# Mutating a minibinder against a YdeI/OmpD-associated protein

The target is a YdeI/OmpD-associated family protein from Saccharibacillus.

Target sequence: MTQHPSNPKVDAFMERSEQWKAEFVKLRSLALASGAVEDLKWGQPCYTIDGSNVFLIHGFKEYCAILFMKGALMQDDEGLLVQQTQKVQAARQLRFTSADEIEAKSEQIAAYLSDAIEVEKAGLKVEMKPVEQYAAPQELEERFESDPILKEAFEALTPGRQRAYLMHFTEPKQSKTREARIDKHAPRILEGKGLTDK

Starting binder: MDFEQAKNTIQMALDEVDEMSLYEAEQVGAMLIVLLETLAEYGDPTQEEIDELYAILDEYAQKVGYKDIDDMLEAIEQ

A model of the two together, with the target as the first chain:
């Protein structure tokens, strides 16, 4: 089991923590033993494999937690992972309310951390709707046939920007309105901008 | 994490989003919603505080290429 060196930024985070300090220290010990690389991201301890975010340590008023970025892919036969919201399919939390609880569950926690790392090393991704699954409306397809420069600019946008435009162009029920939206936004697409960029 | 810490976390992600890959930006955005909704359930924020955090998250999603954060989450839901 390879243990990576501690990160001074996370040392500082632990020193300034108050409510969950003891809990964070115990969770950090397990995280450092897991083989993940320690960083501080967005002000929070973050643990990575090959530069990819795997899990984070967070504290809230009623509990502290480990948040697993790909929690939906993990083994959870005991049902300990919490899905905070149905809006988010992948991320899950393990939750704790005391340092004694963390200590008592240390072998379970280590098993969850190991599983999260194995999920990441295997290259597993949470399934996402790719941009190519969104049907372009006929009006956009016809416009791309007549304006290949616009097509090239659209295909150069990030998948999320492409998806936002496709949804926006598909929303109107009438063909004339869809054409008008495409005409309105063509200059922005040519500039490489998303639907709501300035 | 209280309101100010959540705001700082979300703002730091917004400041970095242009340097993220699309996959990372979508993954991080989902994580930020988990943090916000955890705060909303357990942190006793005011409605004004919740609205402020959503406004920053909507800006984050807009920089990724979505209408707002709900649009982004729906698009990456499986």
């Amino acid at each position: 089991m390879t243990q990576h060196p501690s990160n001074p930024k996370v040392d500082a985070f632990m020193e300034r923590s108050e409510q969950w300090k003891a809990e964070f220290v115990k969770l950090r010990s397990l995280a450092l033993a897991s083989g993940a690389v320690e960083d501080l991201k967005w002000g929070q301890p973050c643990y990575t494999i090959d530069g990819s975010n795997v899990f984070l340590i967070h504290g809230f008023k009623e509990y502290c937690a480990i948040l697993f970025m790909k929690g939906a892919l993990m083994q959870d036969d005991e049902g300990l992972l919490v899905q905070q919201t149905q809006k988010v399919q992948a991320a899950r939390q393990l939750r704790f309310t005391s340092a004694d609880e963390i200590e008592a569950k240390s072998e379970q926690i280590a098993a969850y951390l190991s599983d999260a790392i194995e999920v990441e090393k295997a290259g597993l991704k949470v399934e996402m709707k790719p941009v190519e699954q969104y049907a372009a409306p006929q009006e956009l397809e016809e416009r791309f046939e007549s304006d290949p420069i616009l097509k090239e600019a659209f295909e150069a946008l990030t998948p999320g920007r492409q998806r936002a435009y496709l949804m926006h162009f598909t929303e109107p029920k009438q063909s004339k309105t869809r054409e008008a939206r495409i005409d309105k936004h063509a200059p922005r697409i040519l500039e490489g901008k998303g639907l709501t960029d300035k | 994490m209280d309101f100010e810490q959540a705001k700082n976390t979300i703002q730091m992600a917004l400041d970095e989003v242009d340097e993220m890959s699309l996959y990372e930006a979508e993954q991080v955005g989902a994580m930020l919603i988990v943090l916000l909704e955890t705060l909303a359930e357990y942190g006793d924020p005011t409605q004004e505080e919740i609205d402020e955090l959503y406004a920053i998250l909507d800006e984050y999603a807009q920089k990724v290429g979505y209408k707002d954060i709900d649009d982004m989450l729906e698009a990456i839901e499986q």

Every verdict on binding comes from a computed assessment of the interface, and the structures too are predicted, not measured.

## L73→H

What happens when histidine replaces leucine in the binder's fourth helix?

Result: The mutant ranks far lower than the starting design, which remains the working design. L73 rests against target K87, whereas the mutant cannot be placed reliably. Polar histidine may be a poorer partner for lysine's hydrocarbon stem.

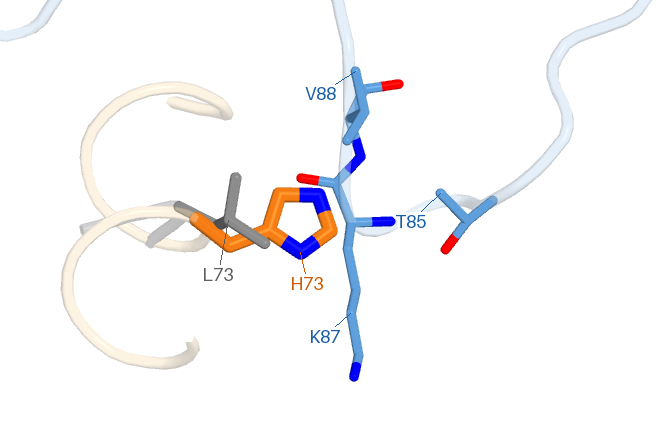
L73→H overlaid on the earlier pose, with the old side chain gray, the new one orange, and target T85, K87 and V88 blue. In every panel, a dashed line is a polar contact in that particular model; the description keeps to bonds found in a majority of the models.

## M31→P

How does proline fare in the middle of helix 2?

Result: It ranks far lower, with no dependable binding geometry. M31 nestles among target W42, H58, L67 and M69. Proline lacks that reach and cannot donate a helical backbone hydrogen bond, so it probably disturbs both packing and helix.

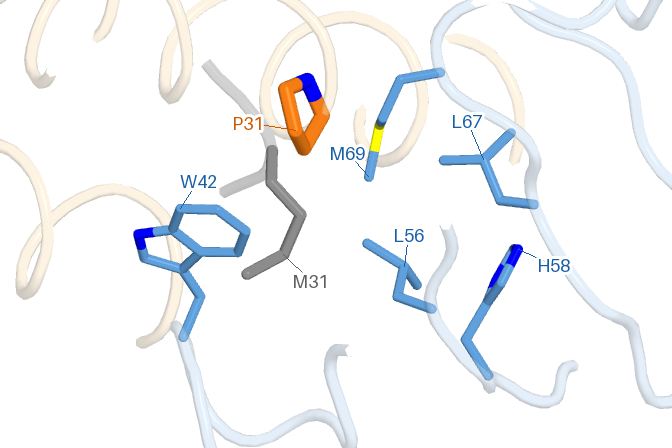
M31→P beside target W42, L56, H58, L67 and M69.

## Y42→E/E74→D

What follows from glutamate at the end of helix 2 and a shorter acid in helix 4?

Result: The pair ranks higher and becomes the working design. Y42 lies against target E62 and Y63 and hydrogen-bonds to R95. E42 instead meets target F60, K61 and E62, bonding to the backbone of K61 and E62. A carboxylate suits exposed backbone amides, which may explain the gain. Position 74 has no lasting contact either way, but neither mutation is tested alone.

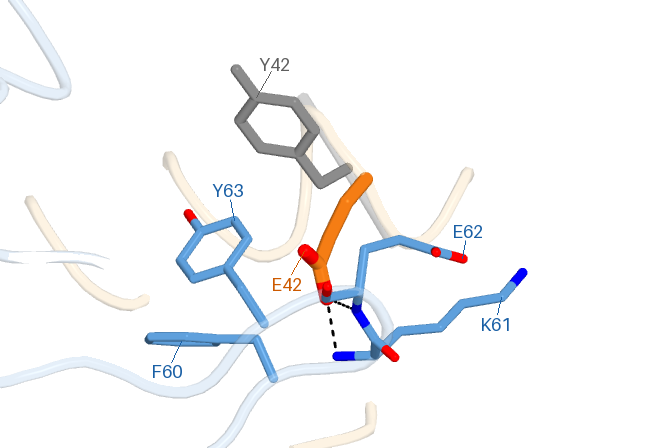
Y42→E near target F60, K61, E62 and Y63, with the old binder overlaid on the new pose.

## A13→M/E41→Q

What if a helix 1 alanine grows while a helix 2 glutamate loses its charge?

Result: This mutant ranks far lower, and its placement is uncertain. In the working design, A13 touches target W42 and E41 hydrogen-bonds to target Q84. Methionine might crowd the tryptophan, or glutamine might alter the bond; the effects cannot be separated.

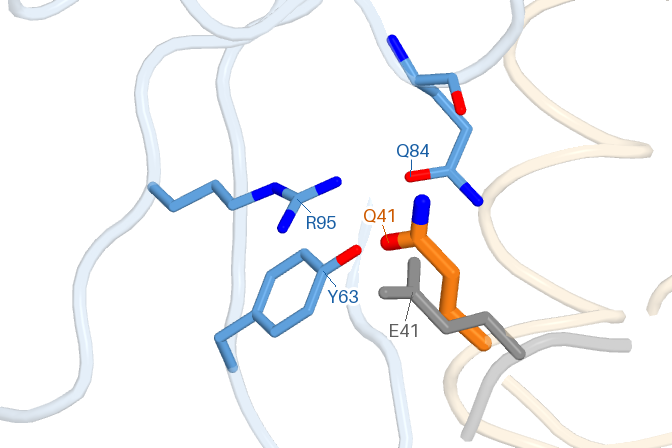
E41→Q overlaid on the earlier pose, near target Y63, Q84 and R95.

## T38→S

Does removing a methyl group from this helix 2 residue matter?

Result: Serine ranks higher and is carried forward. In the working design, T38 only leans on target F60. S38 keeps that contact and hydrogen-bonds to target Y63 and Q93, suggesting that the smaller residue orients its hydroxyl more freely. Nearby, binder V34 gains contact with target Q93, while binder M31 parts from target H58.

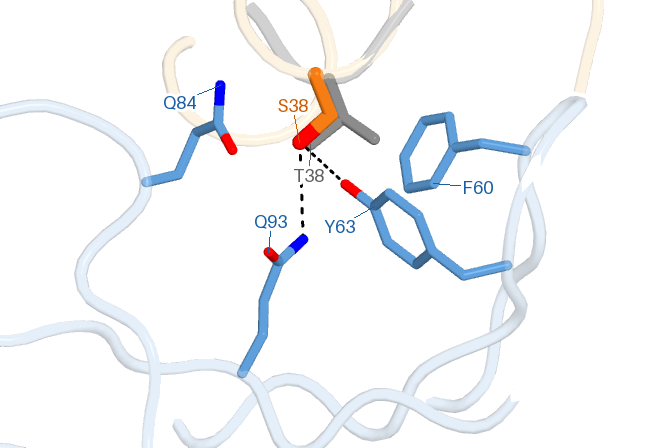
T38→S among target F60, Y63, Q84 and Q93, with the old binder overlaid on the new pose.

## S38→L

And leucine at the same position?

Result: Leucine ranks far lower, so serine stays. No trustworthy complex emerges. Leucine cannot make the hydroxyl's bonds to target Y63 and Q93, and the order of serine, threonine, then leucine suggests a tight, polar site.

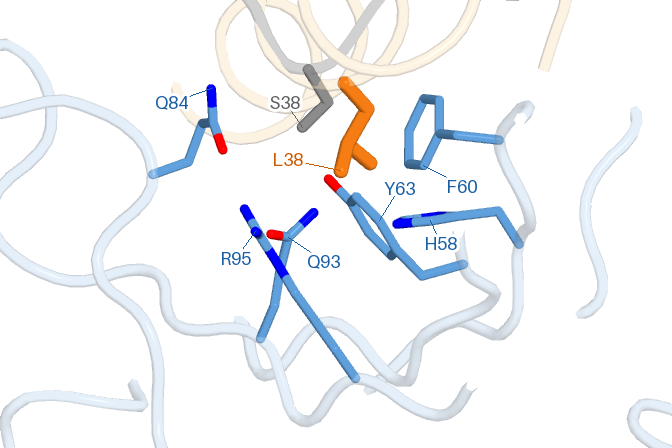
S38→L overlaid on the earlier pose, among target H58, F60, Y63, Q84, Q93 and R95.

## A25→D

What does an aspartate do early in helix 2?

Result: The design ranks far lower and finds no convincing position on the target. A25 has no persistent target contact, so lost contacts offer no explanation. Aspartate, charged and a weaker helix former, may unsettle the binder's own fold.

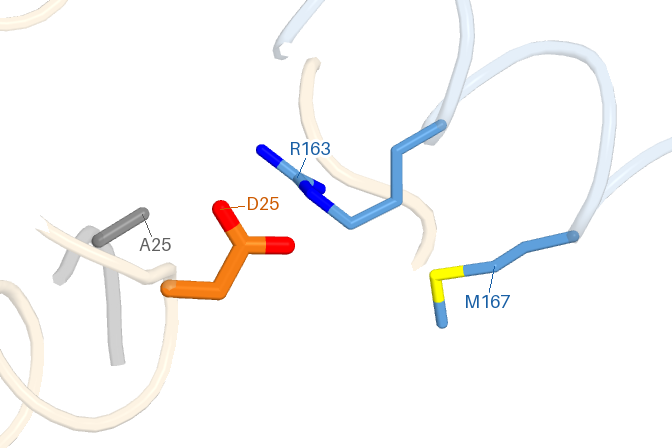
A25→D overlaid on the earlier pose, near target R163 and M167.

## M12→W/M20→V

What comes of replacing methionines in helix 1 and the following loop?

Result: Together they rank far lower. M12 contacts target W42, and W12 extends this to G43. M20 grazes target W42, whereas V20 bonds through its backbone to target R163. Elsewhere, binder M1, Y23 and Q27 lose contact with target Q44, K70 and M69 respectively, perhaps outweighing the gains.

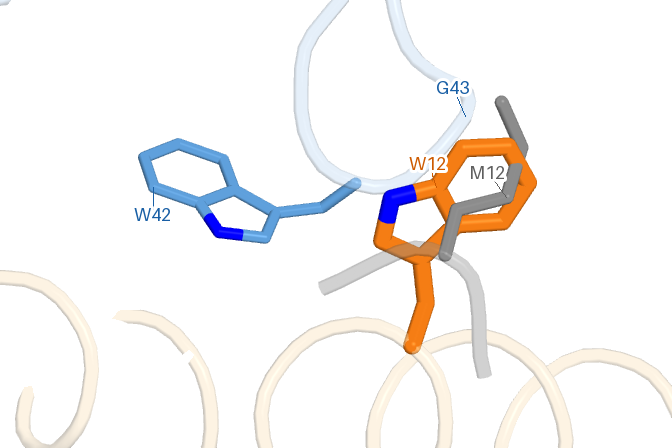
M12→W beside target W42 and G43.

## M20→W/E42→F

How do aromatic rings fare in that loop and at the end of helix 2?

Result: The mutant ranks far lower. W20 sits more fully against target W42 and adds a backbone bond to target R163. F42 lies against target E62 and Y63, much as tyrosine does, giving up glutamate's bonds to the target backbone. Binder S38 also loses its bond to target Q93. This fits a preference for glutamate at 42, though W20 may contribute.

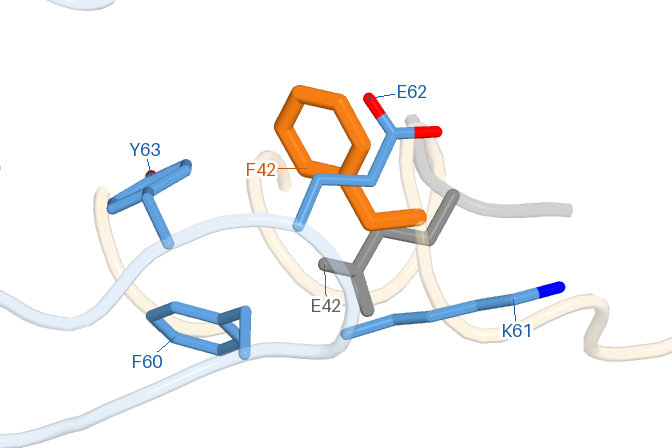
E42→F beside target F60, K61, E62 and Y63.

## E19→D/L22→I

What about conservative swaps at the end of helix 1 and the start of helix 2?

Result: They rank lower and are dropped. D19 forms a salt bridge with target R161, where E19 has no regular partner. L22 skims target R163, while I22 settles against target Y134. Binder A13 loses target W42, but the contacts do not clearly explain the decline.

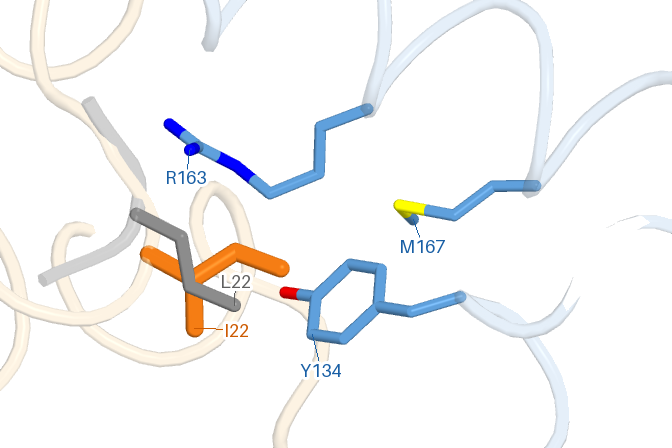
L22→I near target Y134, R163 and M167.

## L22→E/A30→I

What if helix 2 gains both an acid and a branched side chain?

Result: This combination ranks far lower. Unlike leucine, E22 forms a salt bridge with target R163 and contacts P159. However, A30 fits against target V88, while I30 only brushes V88 and A91, and binder Y54 loses its bond to target K87. Bulk at 30 may prevent a close approach, although that mutation is not isolated.

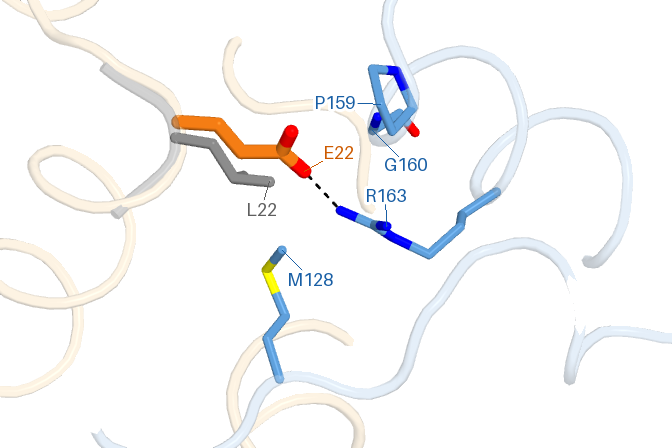
L22→E near target M128, P159, G160 and R163, with the old binder overlaid on the new pose.

## E77→N

How does a shorter, neutral residue do at the end of helix 4?

Result: Asparagine ranks higher and joins the working design. It retains glutamate's contact with target Q89 and adds a hydrogen bond to the backbone of target K87. Its amide can donate a bond, as a carboxylate cannot, which plausibly suits this loop. Farther away, binder L22 and V64 pick up contacts with target Y134.

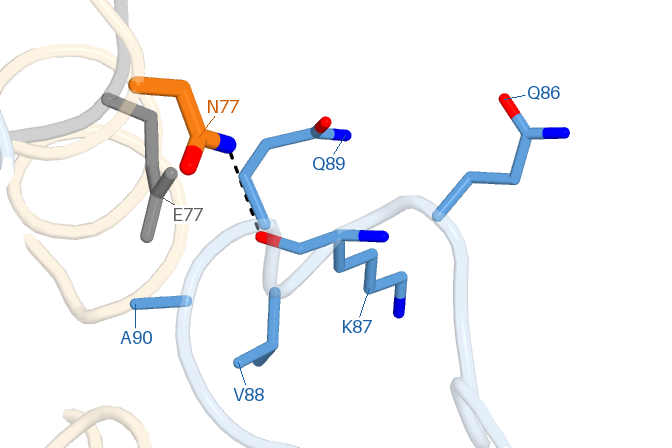
E77→N beside target Q86, K87, V88, Q89 and A90.

## A6→L/Q27→E

What is the effect of leucine in helix 1 with glutamate in helix 2?

Result: The mutant ranks higher, and both mutations are kept. Like Q27, E27 touches target M69, but it adds a salt bridge to target K70 despite the nearby negative charge of target E120. Binder L35 also gains target F60, and binder S38 bonds to target Q84. The bridge is a plausible cause, though L6, as disengaged from the target as alanine, could help indirectly.

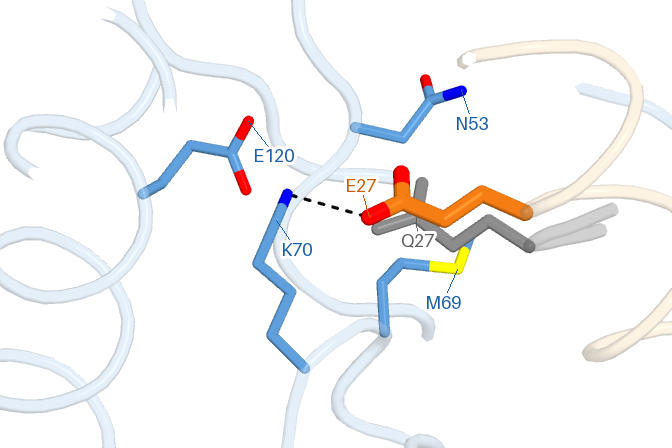
Q27→E among target N53, M69, K70 and E120.

## S21→W/V64→K

What happens with tryptophan just before helix 2 and lysine in helix 3?

Result: The pair ranks far lower, and no reliable arrangement is predicted. S21 and V64 both lightly touch target R163, and V64 also skims M167. Tryptophan may disrupt the binder's loop, or lysine may repel the arginine.

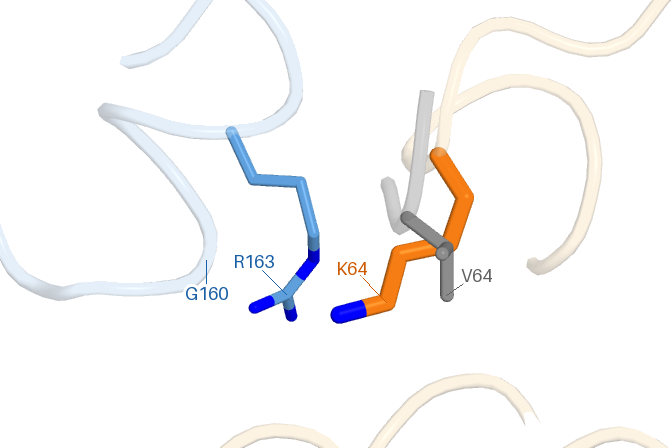
V64→K overlaid on the earlier pose, near target G160 and R163.

## L39→Y

Does an aromatic residue late in helix 2 change anything?

Result: The ranking is about the same, and leucine stays. Either residue lies against target F60. Binder S38 regains its bond to target Q93 while binder D44 loses its salt bridge to target K61, possibly an even trade.

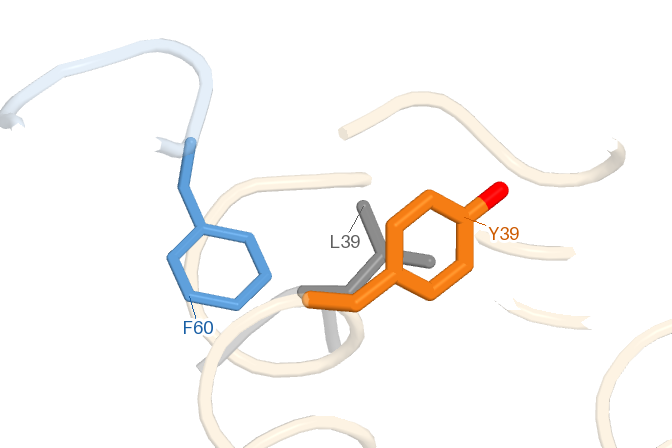
L39→Y beside target F60.

## D18→Q/L35→F

What if helix 1 loses an acid and helix 2 gains a ring?

Result: The mutant ranks roughly level and is not adopted. Q18 removes a negative charge near target D197, but turns D18's backbone bonds with target T158 and G160 into glancing contacts. F35 keeps leucine's contacts with target H58 and F60 and also reaches L67. These changes may cancel, or each may matter little.

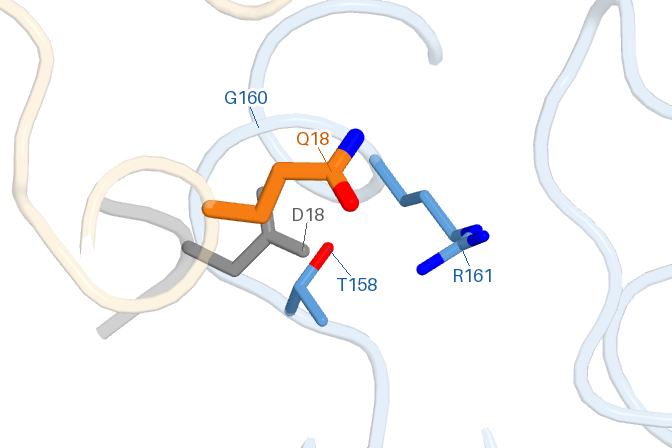
D18→Q near target T158, G160 and R161.

## L22→F

How does phenylalanine fare at the start of helix 2?

Result: The rank hardly moves, and leucine is retained. L22 lies against target Q133, Y134 and R163, whereas F22 holds no consistent contact. That packing therefore seems dispensable.

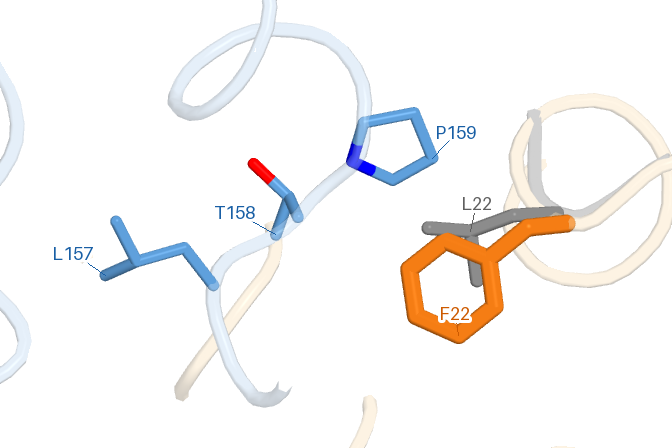
L22→F near target L157, T158 and P159, with the old binder overlaid on the new pose.

## S21→E

What does glutamate do in the loop leading into helix 2?

Result: It ranks far lower, and serine remains. S21 only grazes target R163, and E21 finds no stable partner. The binder shifts, with A30 and I33 losing target V88 and E37 losing target Q84. Serine may cap the start of helix 2, an inference that also fits the mutant containing W21.

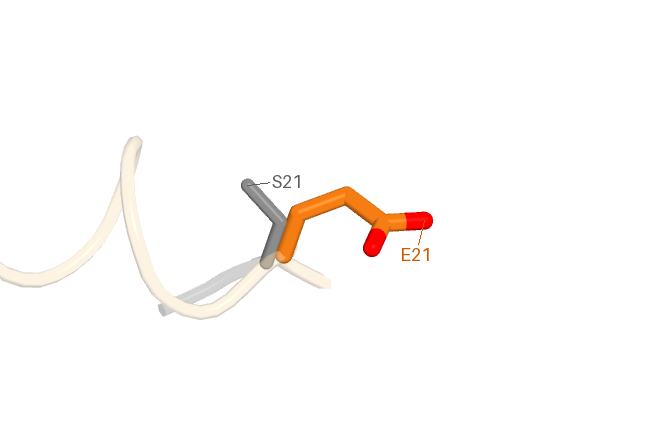
S21→E, with the old binder overlaid on the new pose and no target residue near enough to draw.

## A6→L/Q27→E/T38→S/Y42→E/E74→D/E77→N

The best design overall carries these mutations, ranks far higher than the start and has a confidently predicted interface.

Final binder: MDFEQLKNTIQMALDEVDEMSLYEAEEVGAMLIVLLESLAEEGDPTQEEIDELYAILDEYAQKVGYKDIDDMLDAINQ

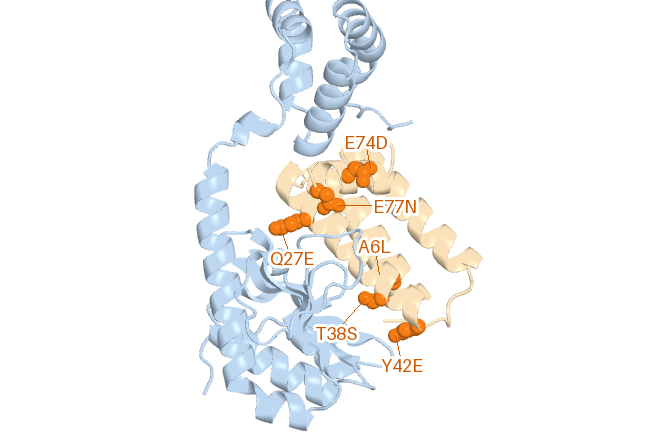
The final complex, with the target pale blue, the binder pale orange and the side chains that differ from the start as orange spheres.

## What does this target want from a binder?

The predictions favor a nonpolar face on helix 2. Binder M31 sits among target W42, L56, L67 and M69, binder A30, I33 and V34 gather around target V88, and binder L35 and L39 cover target F60. From helix 1, T9, M12 and E16 also engage target W42.

Around this core, they favor well-matched polar groups: a small hydroxyl at binder position 38 for target Y63 and a neighboring glutamine, and an amide at 77 for the backbone of target K87. Glutamate appears useful at 42, facing the backbone of target K61, and at 27, facing target K70, although each arrives with a second mutation.

The predictions argue against proline at binder position 31, leucine at 38, aspartate at 25, histidine at 73 and glutamate in place of S21. Paired mutations also cast doubt on bulk at 13 or 30, rings at 42 and replacing M20. Aromatic residues at 22 and 39, and apparently 35, are tolerated without gain. New contacts at the rim, even salt bridges to target R161 or R163, do not ensure better predicted binding, and residues with little target contact can still matter greatly.